The target is a PCYCGC domain-containing protein from the Burkholderia cepacia complex.

Target sequence: MQFPDIAVRHAYWVATQIPATLNKLYCWCGCENRGEHRSNLQCFEDKMAVSCPVCQGTAEIAYQMTQAGVRDAAKIQAAVDAKWAPKG

Starting binder: SSSSSSFLSSSSLSAEEQELQVETIINTIVILVEHLDIPPEEFTDFIAEFLKQNPKIKKKFKKKAKKAKKKSKGNPKLQKGFALILEKIAAN

Backbone model:
Amino acid sequence: MQFPDIAVRHAYWVATQIPATLNKLYCWCGCENRGEHRSNLQCFEDKMAVSCPVCQGTAEIAYQMTQAGVRDAAKIQAAVDAKWAPKG
Amino acid sequence: SSSSSSFLSSSSLSAEEQELQVETIINTIVILVEHLDIPPEEFTDFIAEFLKQNPKIKKKFKKKAKKAKKKSKGNPKLQKGFALILEKIAAN
């Protein structure tokens, strides 16, 4: 077992720190297609994010931008979209 | 670029956002114990420290965590996780 626990622990920890921010973000993991999750935060309300690099990556973008002083959900969403949105 | 918003401040959150944060923390404790099988000792300090720095969240967490602890009677590790956090934040 490599270090998947560390990345997952960090992502879930991020959700405890900025849940309101994550709740404003769309997650491109496909959760909305199944009707199970409406926001990035909801990926972390169960075990879905444990095996979901998109969920974890979205939370990490939000965390890094928040640490840099960017709290605007629309700006964070733009960065999330740039990385995870399907290429059109 | 000298933004003081680089640290987490729950005092700027609405009551609804504060409730969301508490629910998220409680759900995360469950995930860490049940799905990741992480010993409570490895994460309870981080959560307790956050709660100590955020008194309004701490107060709401105490209420909901006591209920979650009662509901987790069949899971000793989950019981321990809630108990450790509650003990650590009761000291302050």

All structures and outcomes here are computational predictions, and real binding may differ.

## Round 1

Problem: What does F46G do in the binder's second helix?

Solution: It is predicted to impair binding. Neither version docks convincingly, so contacts cannot explain why. The starting design remains the current lead.

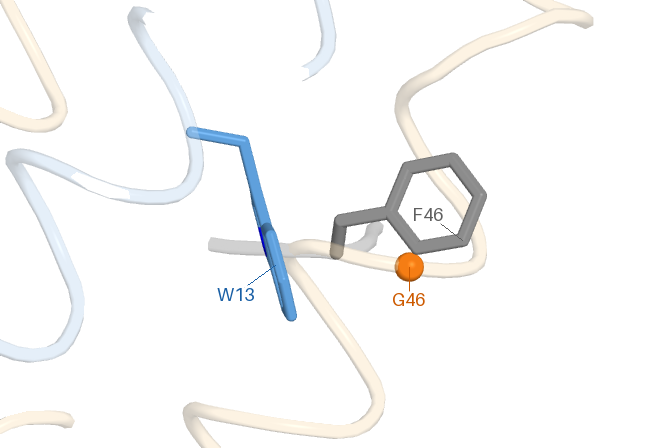
F46G near target Trp13, with the old side chain gray, the new one orange and target residues blue. Only one of the repeated predictions is pictured each time, with dashes for its possible hydrogen bonds; a bond that most other predictions lack is treated as absent in the text.

## Round 2

Problem: How does I31E/E42R fare, with a new charge on each of the first two helices?

Solution: Predicted affinity is lower. There is still no reliable pose to interpret, and both mutations are dropped.

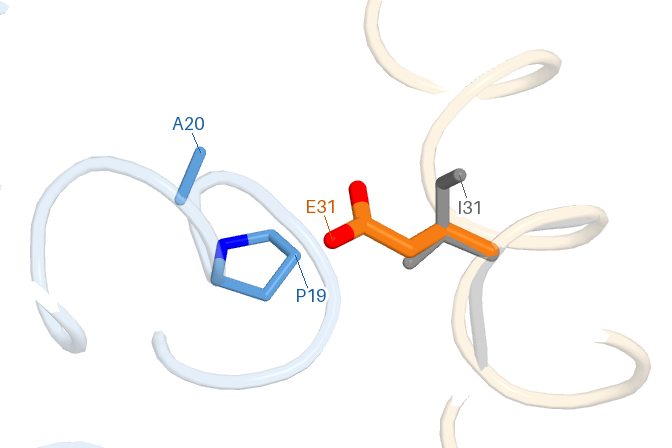
I31E with target Pro19 and Ala20.

## Round 3

Problem: What if I25V/I38V shortens isoleucines in the first helix and the following loop?

Solution: Predicted affinity is about the same. Docking remains uncertain, and the current lead stays.

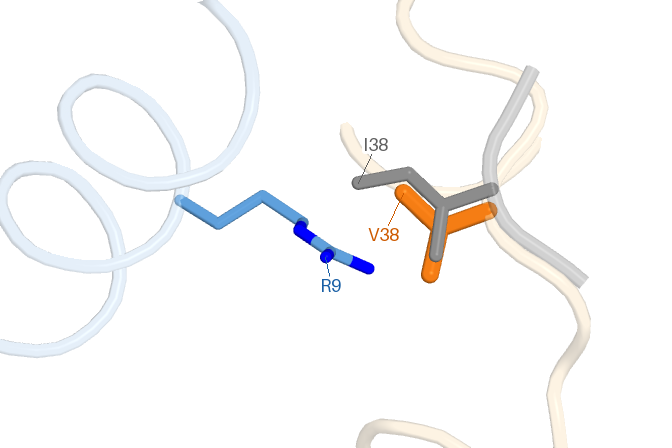
I38V with target Arg9.

## Round 4

Problem: What does S5Q/L13Y do in the binder's N-terminal loop?

Solution: Little change in binding is expected. The larger side chains bring no definite pose and are not kept.

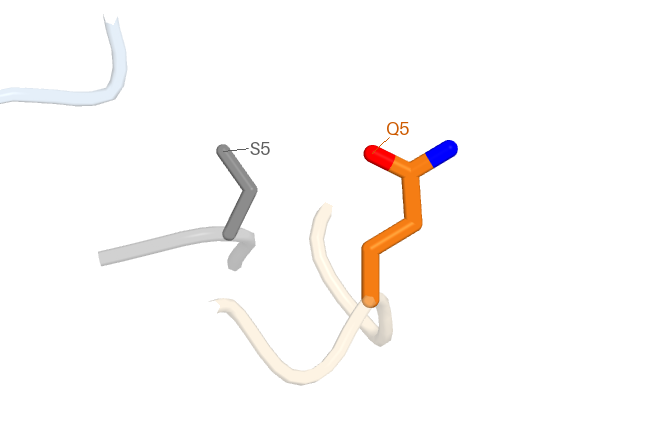
S5Q, with no target residue close enough to draw.

## Round 5

Problem: How about L20Q/F46Y, adding polar groups to the first two helices?

Solution: The pair is expected to hurt and is discarded. With the binder's placement unresolved, the cause is unclear.

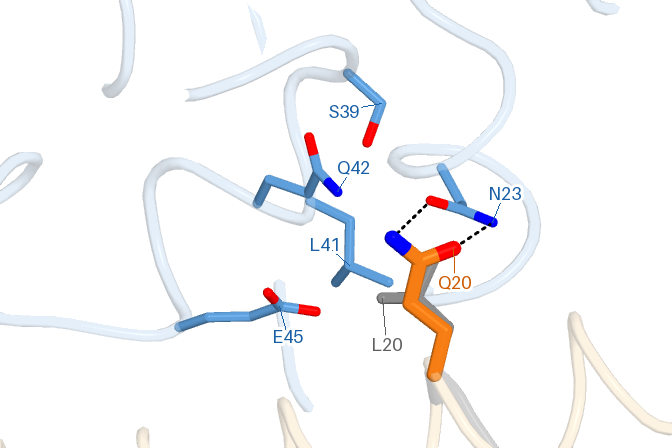
L20Q with target Asn23, Ser39, Leu41, Gln42 and Glu45.

## Round 6

Problem: What happens when L20F/I25L reshapes hydrophobic side chains on the first helix?

Solution: Predicted affinity decreases, again without a trustworthy pose to explain it. The starting design is still the current lead.

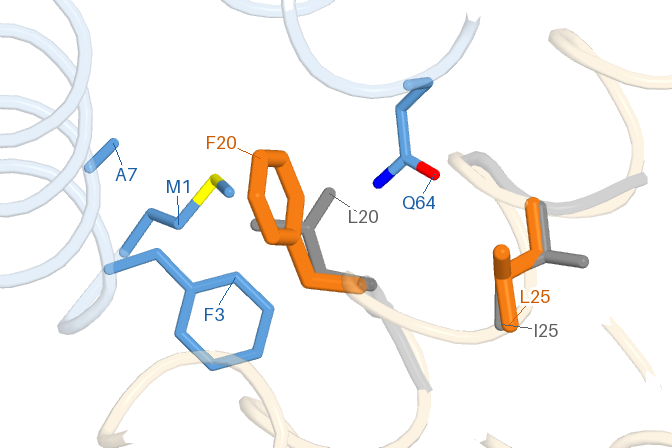
L20F/I25L with target Met1, Phe3, Ala7 and Gln64.

## Round 7

Problem: What follows from N27K/F46D, a positive charge on the first helix and a negative one on the second?

Solution: The modelled interface improves greatly, and a confident pose emerges. Binder Lys27 lies against target Glu45 and forms a salt bridge, as its long, positively charged side chain is well suited to do. Binder Asp46 makes no consistent target contact in this pose. The bridge is a plausible contributor, but neither mutation can be credited alone. This variant becomes the current lead.

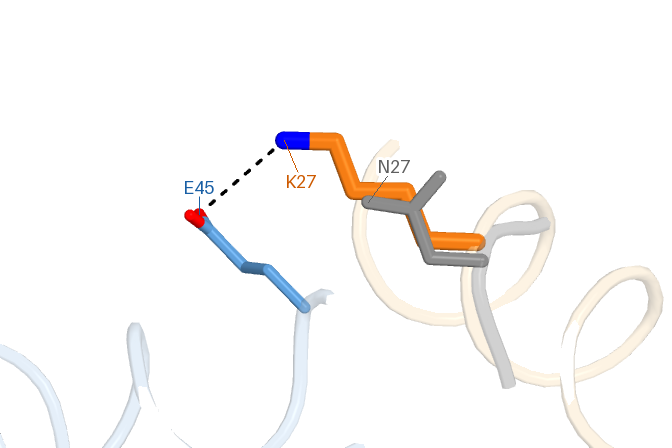
N27K with target Glu45.

## Round 8

Problem: What does Q21V/T24S do to the first helix?

Solution: Predicted affinity falls sharply, and the pose becomes unreliable. In the current lead, binder Gln21 hydrogen-bonds to the backbone of target Thr16 and Gln17 and rests on Pro19, while binder Thr24 meets target Ala15 and Pro19. Valine has no polar side chain and serine lacks threonine's methyl group, so either loss could matter. Both mutations are dropped.

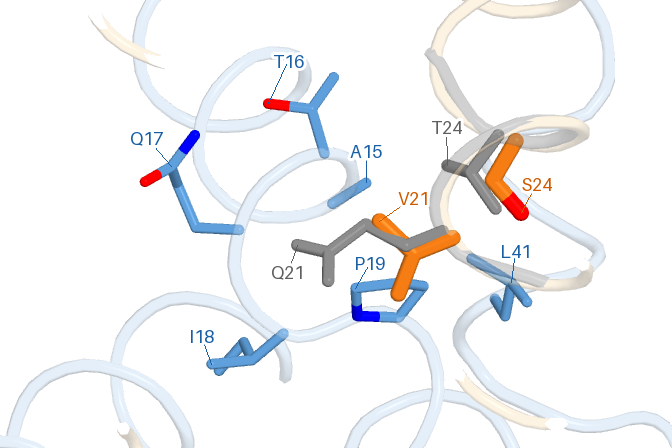
Q21V/T24S with target Ala15, Thr16, Gln17, Ile18, Pro19 and Leu41.

## Round 9

Problem: How does E17I fare near the start of the first helix?

Solution: It is expected to hurt badly, leaving no dependable pose. Binder Glu17 had rested against target Ala20, a modest contact that hardly explains so large an effect. Its charge or flexibility may matter, and it stays.

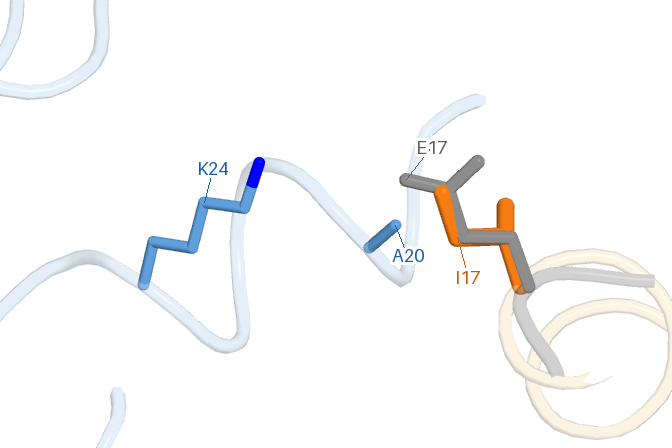
E17I with target Ala20 and Lys24.

## Round 10

Problem: What comes of Q21I/A65G, in the first and third helices?

Solution: Predicted affinity increases greatly. Binder Ile21 gives up glutamine's hydrogen bonds but covers target Pro19 and Ala20, a nonpolar patch that suits it. Binder position 65 has no lasting target contact before or after.

The pose also shifts. Binder Leu13 replaces Glu17 against target Ala20, binder Thr24 reaches target Leu41, and binder Thr28 hydrogen-bonds to the backbone of target Phe44. Binder Leu20 leaves target Pro19 and Leu41. Ile21 is the likelier cause, though it is not tested alone. Both mutations enter the current lead.

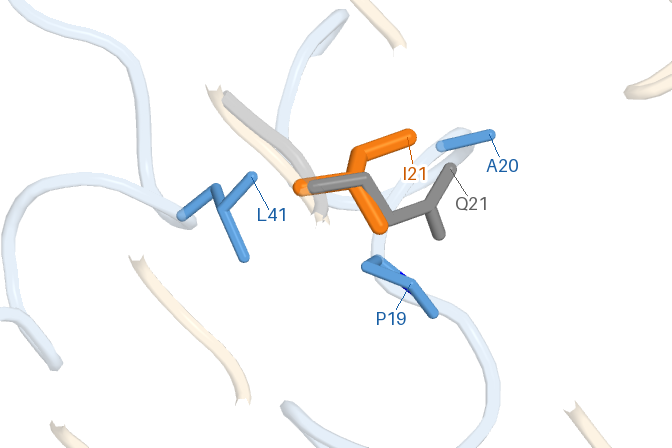
Q21I with target Pro19, Ala20 and Leu41.

## Round 11

Problem: What is the effect of I21V/L32M on the first helix?

Solution: Predicted affinity is essentially unchanged. Binder Val21 keeps target Pro19 but loses Ala20, and binder Met32 lies on target Tyr12 as leucine did. Valine therefore seems tolerable in this setting, which cautions against blaming it alone for round 8. The current lead stays.

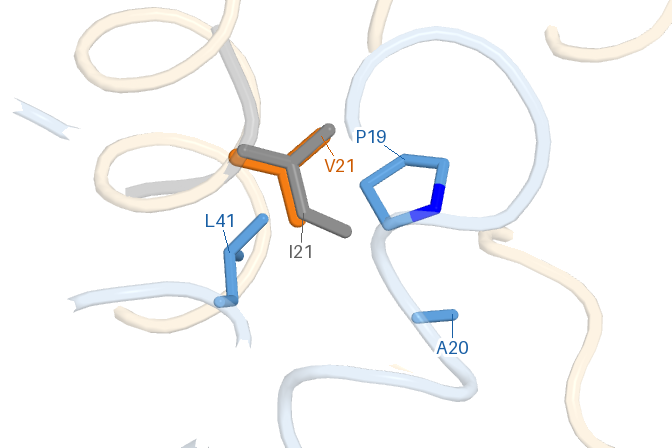
I21V with target Pro19, Ala20 and Leu41.

## Round 12

Problem: What if E17Q/I47K removes a charge from the first helix and adds one to the second?

Solution: The modelled interface deteriorates severely, and docking becomes uncertain. Binder Glu17 had only grazed target Asn23, while binder Ile47 had packed against target Thr16. Lysine may fit that packing site poorly, but position 17 was sensitive in round 9, so either mutation could be responsible. Neither is kept.

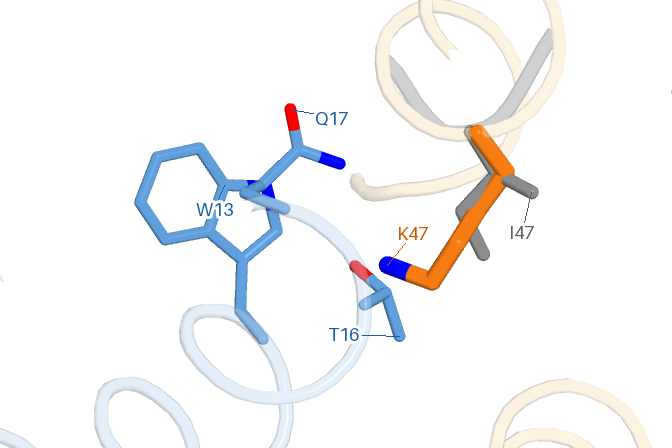
I47K with target Trp13, Thr16 and Gln17.

## Round 13

Problem: How does T28I fare in the middle of the first helix?

Solution: It is predicted to improve binding. Binder Thr28 had touched target Tyr12 and Thr16 and hydrogen-bonded to the Phe44 backbone. Isoleucine forfeits that bond but packs against target Tyr12, Ala15, Thr16 and Phe44. Filling this largely nonpolar site apparently outweighs the bond, even though binder Ile31 loses target Lys47 and binder Leu32 loses target Tyr12. T28I joins the current lead.

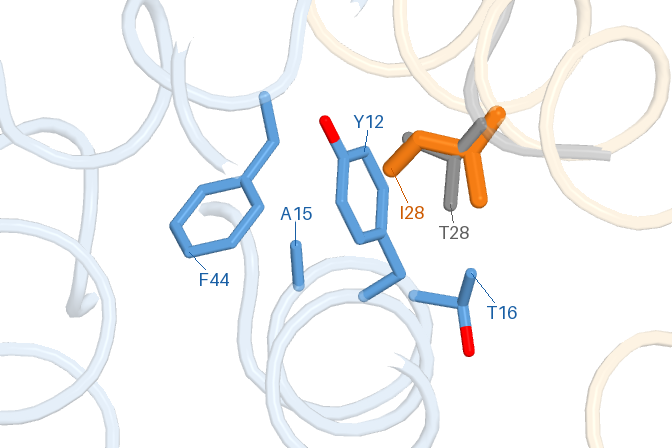
T28I with target Tyr12, Ala15, Thr16 and Phe44.

## Round 14

Problem: What does I38S/D46S do, placing serines in the connecting loop and second helix?

Solution: Predicted affinity is lower. Binder Ile38 had leaned on target Arg9, a contact serine does not hold. Binder Asp46, by now engaged, had packed and hydrogen-bonded with target Trp13, while its backbone bonded to target Gln17. Ser46 instead hydrogen-bonds to target Thr16 and Gln17.

As the pose moves, the binder gains contacts with target Phe3, Asn23 and Glu45, but binder Ile28 loses target Tyr12 and Ala15, and binder His35 loses target Val50. The new contacts apparently fail to compensate, and the pair is discarded.

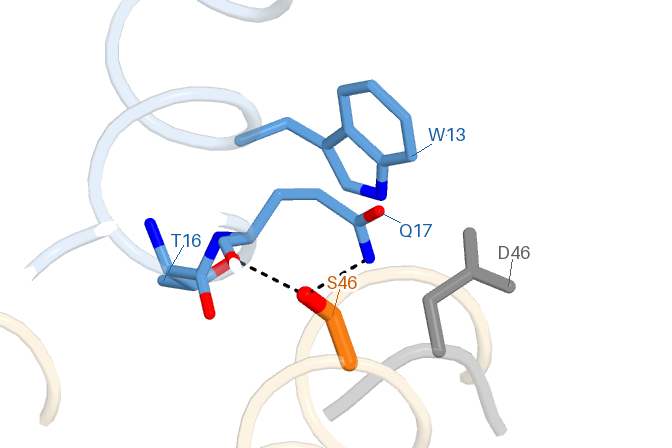
D46S with target Trp13, Thr16 and Gln17.

## Round 15

Problem: What about D46L alone on the second helix?

Solution: Predicted affinity decreases steeply. Binder Leu46 retains the backbone hydrogen bond to target Gln17 but loses both the bond and the packing with target Trp13. A carboxylate can accept a hydrogen bond from tryptophan's ring NH, whereas leucine cannot. That probably explains the loss, and Asp46 stays.

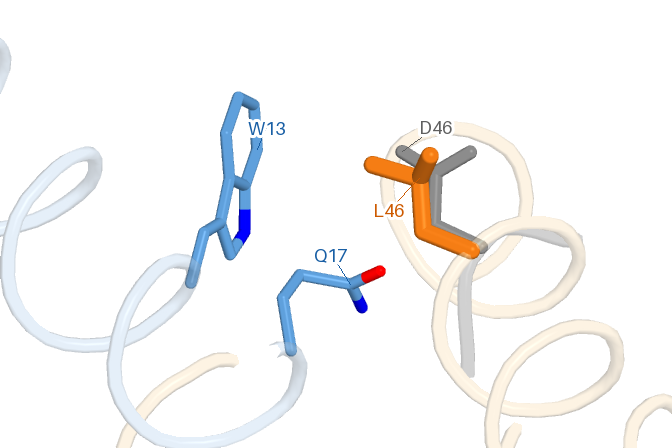
D46L with target Trp13 and Gln17.

## Round 16

Problem: What does L36F do at the end of the first helix?

Solution: Predicted affinity holds about level. Binder Leu36 touches target Val8, and phenylalanine also reaches target Arg9 and Tyr12. The wider contact brings no evident benefit, so leucine remains.

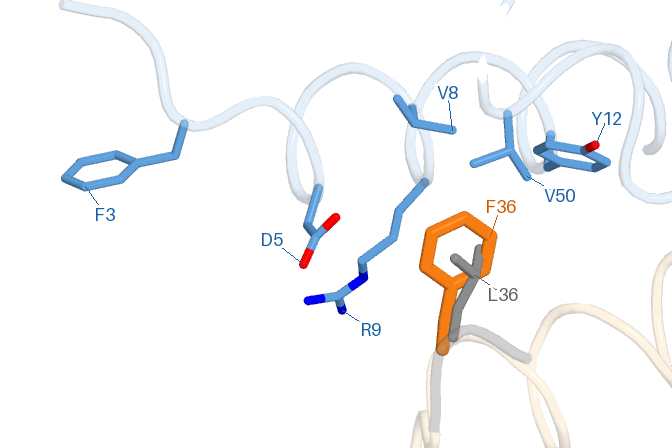
L36F with target Phe3, Asp5, Val8, Arg9, Tyr12 and Val50.

## Round 17

Problem: How does E42Y fare on the second helix?

Solution: It is expected neither to help nor to hurt. Binder Glu42 forms a salt bridge with target Arg9, which tyrosine merely brushes. The bridge seems to contribute little, perhaps because water competes for the charges. The current lead stays.

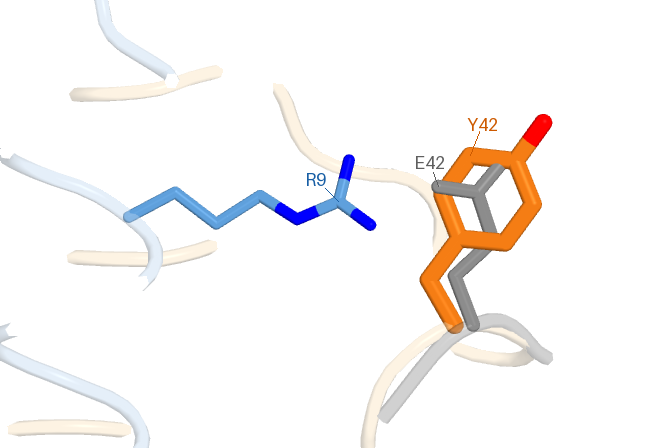
E42Y with target Arg9.

## Round 18

Problem: What if I31L moves a side-chain branch on the first helix?

Solution: The modelled interface is about as good as before. Binder Leu31 keeps isoleucine's contacts with target Tyr12 and Asp46 and adds target Lys47. Either shape seems acceptable, and Ile31 is retained.

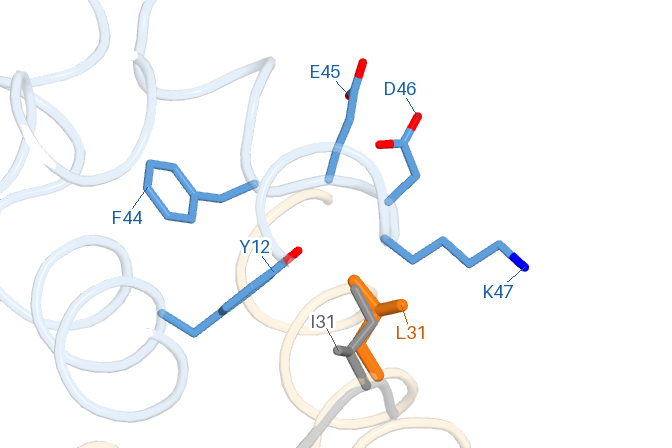
I31L with target Tyr12, Phe44, Glu45, Asp46 and Lys47.

## Round 19

Problem: What results from E17R/F50E, on the first and second helices?

Solution: The pair is predicted to impair binding severely. Binder Glu17 forms a salt bridge with target Lys24 in the current lead, whereas arginine, charged like the lysine, only skims target Asn23. Binder Phe50 covers target Gln17 and Pro19, but glutamate keeps only Gln17. Both losses plausibly contribute, despite a new contact between binder Leu36 and target Tyr12. Neither mutation is kept.

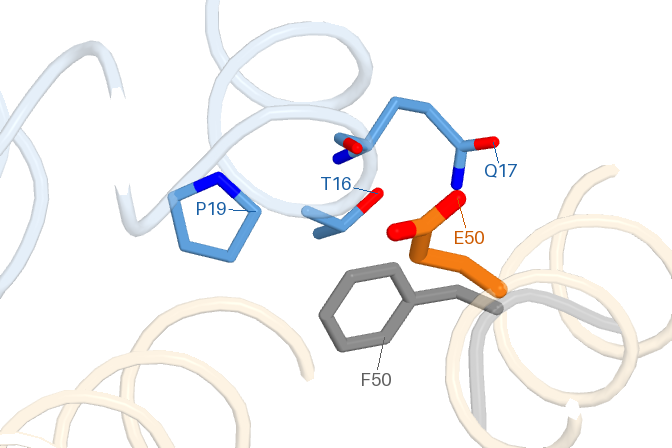
F50E with target Thr16, Gln17 and Pro19.

## What the predictions favor

The best design overall comes from round 13 and carries Q21I/N27K/T28I/F46D/A65G. It has a confidently modelled interface and far higher predicted affinity than the start.

Final binder: SSSSSSFLSSSSLSAEEQELIVETIIKIIVILVEHLDIPPEEFTDDIAEFLKQNPKIKKKFKKKGKKAKKKSKGNPKLQKGFALILEKIAAN

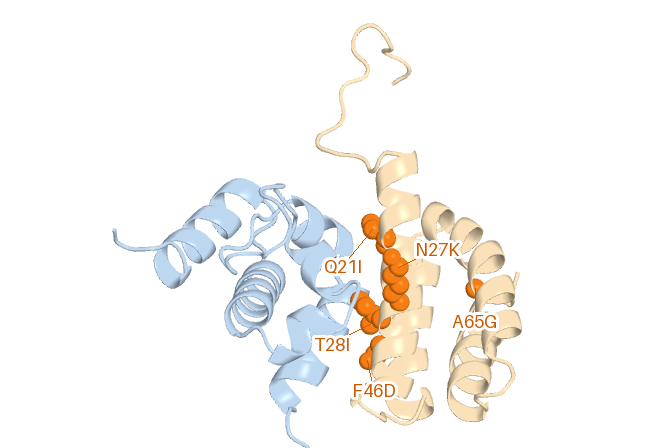
The final complex, with the target pale blue, the binder pale orange and side chains that differ from the start as orange spheres.

The predictions favor nonpolar packing from the binder's first helix: isoleucine at 28 among target Tyr12, Ala15, Thr16 and Phe44, and isoleucine or valine at 21 on target Pro19. From the second helix, binder Ile47 covers target Thr16 and binder Phe50 covers target Gln17 and Pro19. Charges at those two positions look best avoided, though each was tried only alongside a mutation at 17.

Among polar residues, the clearest preference is aspartate at binder 46, hydrogen-bonded to target Trp13; leucine is a poor substitute. The predictions also favor keeping binder Glu17 near target Lys24, since every variant replacing it fares much worse. Binder Lys27 complements target Glu45, although its separate contribution is untested.

Binder positions 31, 36 and 42 are more permissive. Extra contacts at 31 or 36 bring no predicted gain, and the salt bridge from 42 to target Arg9 appears dispensable.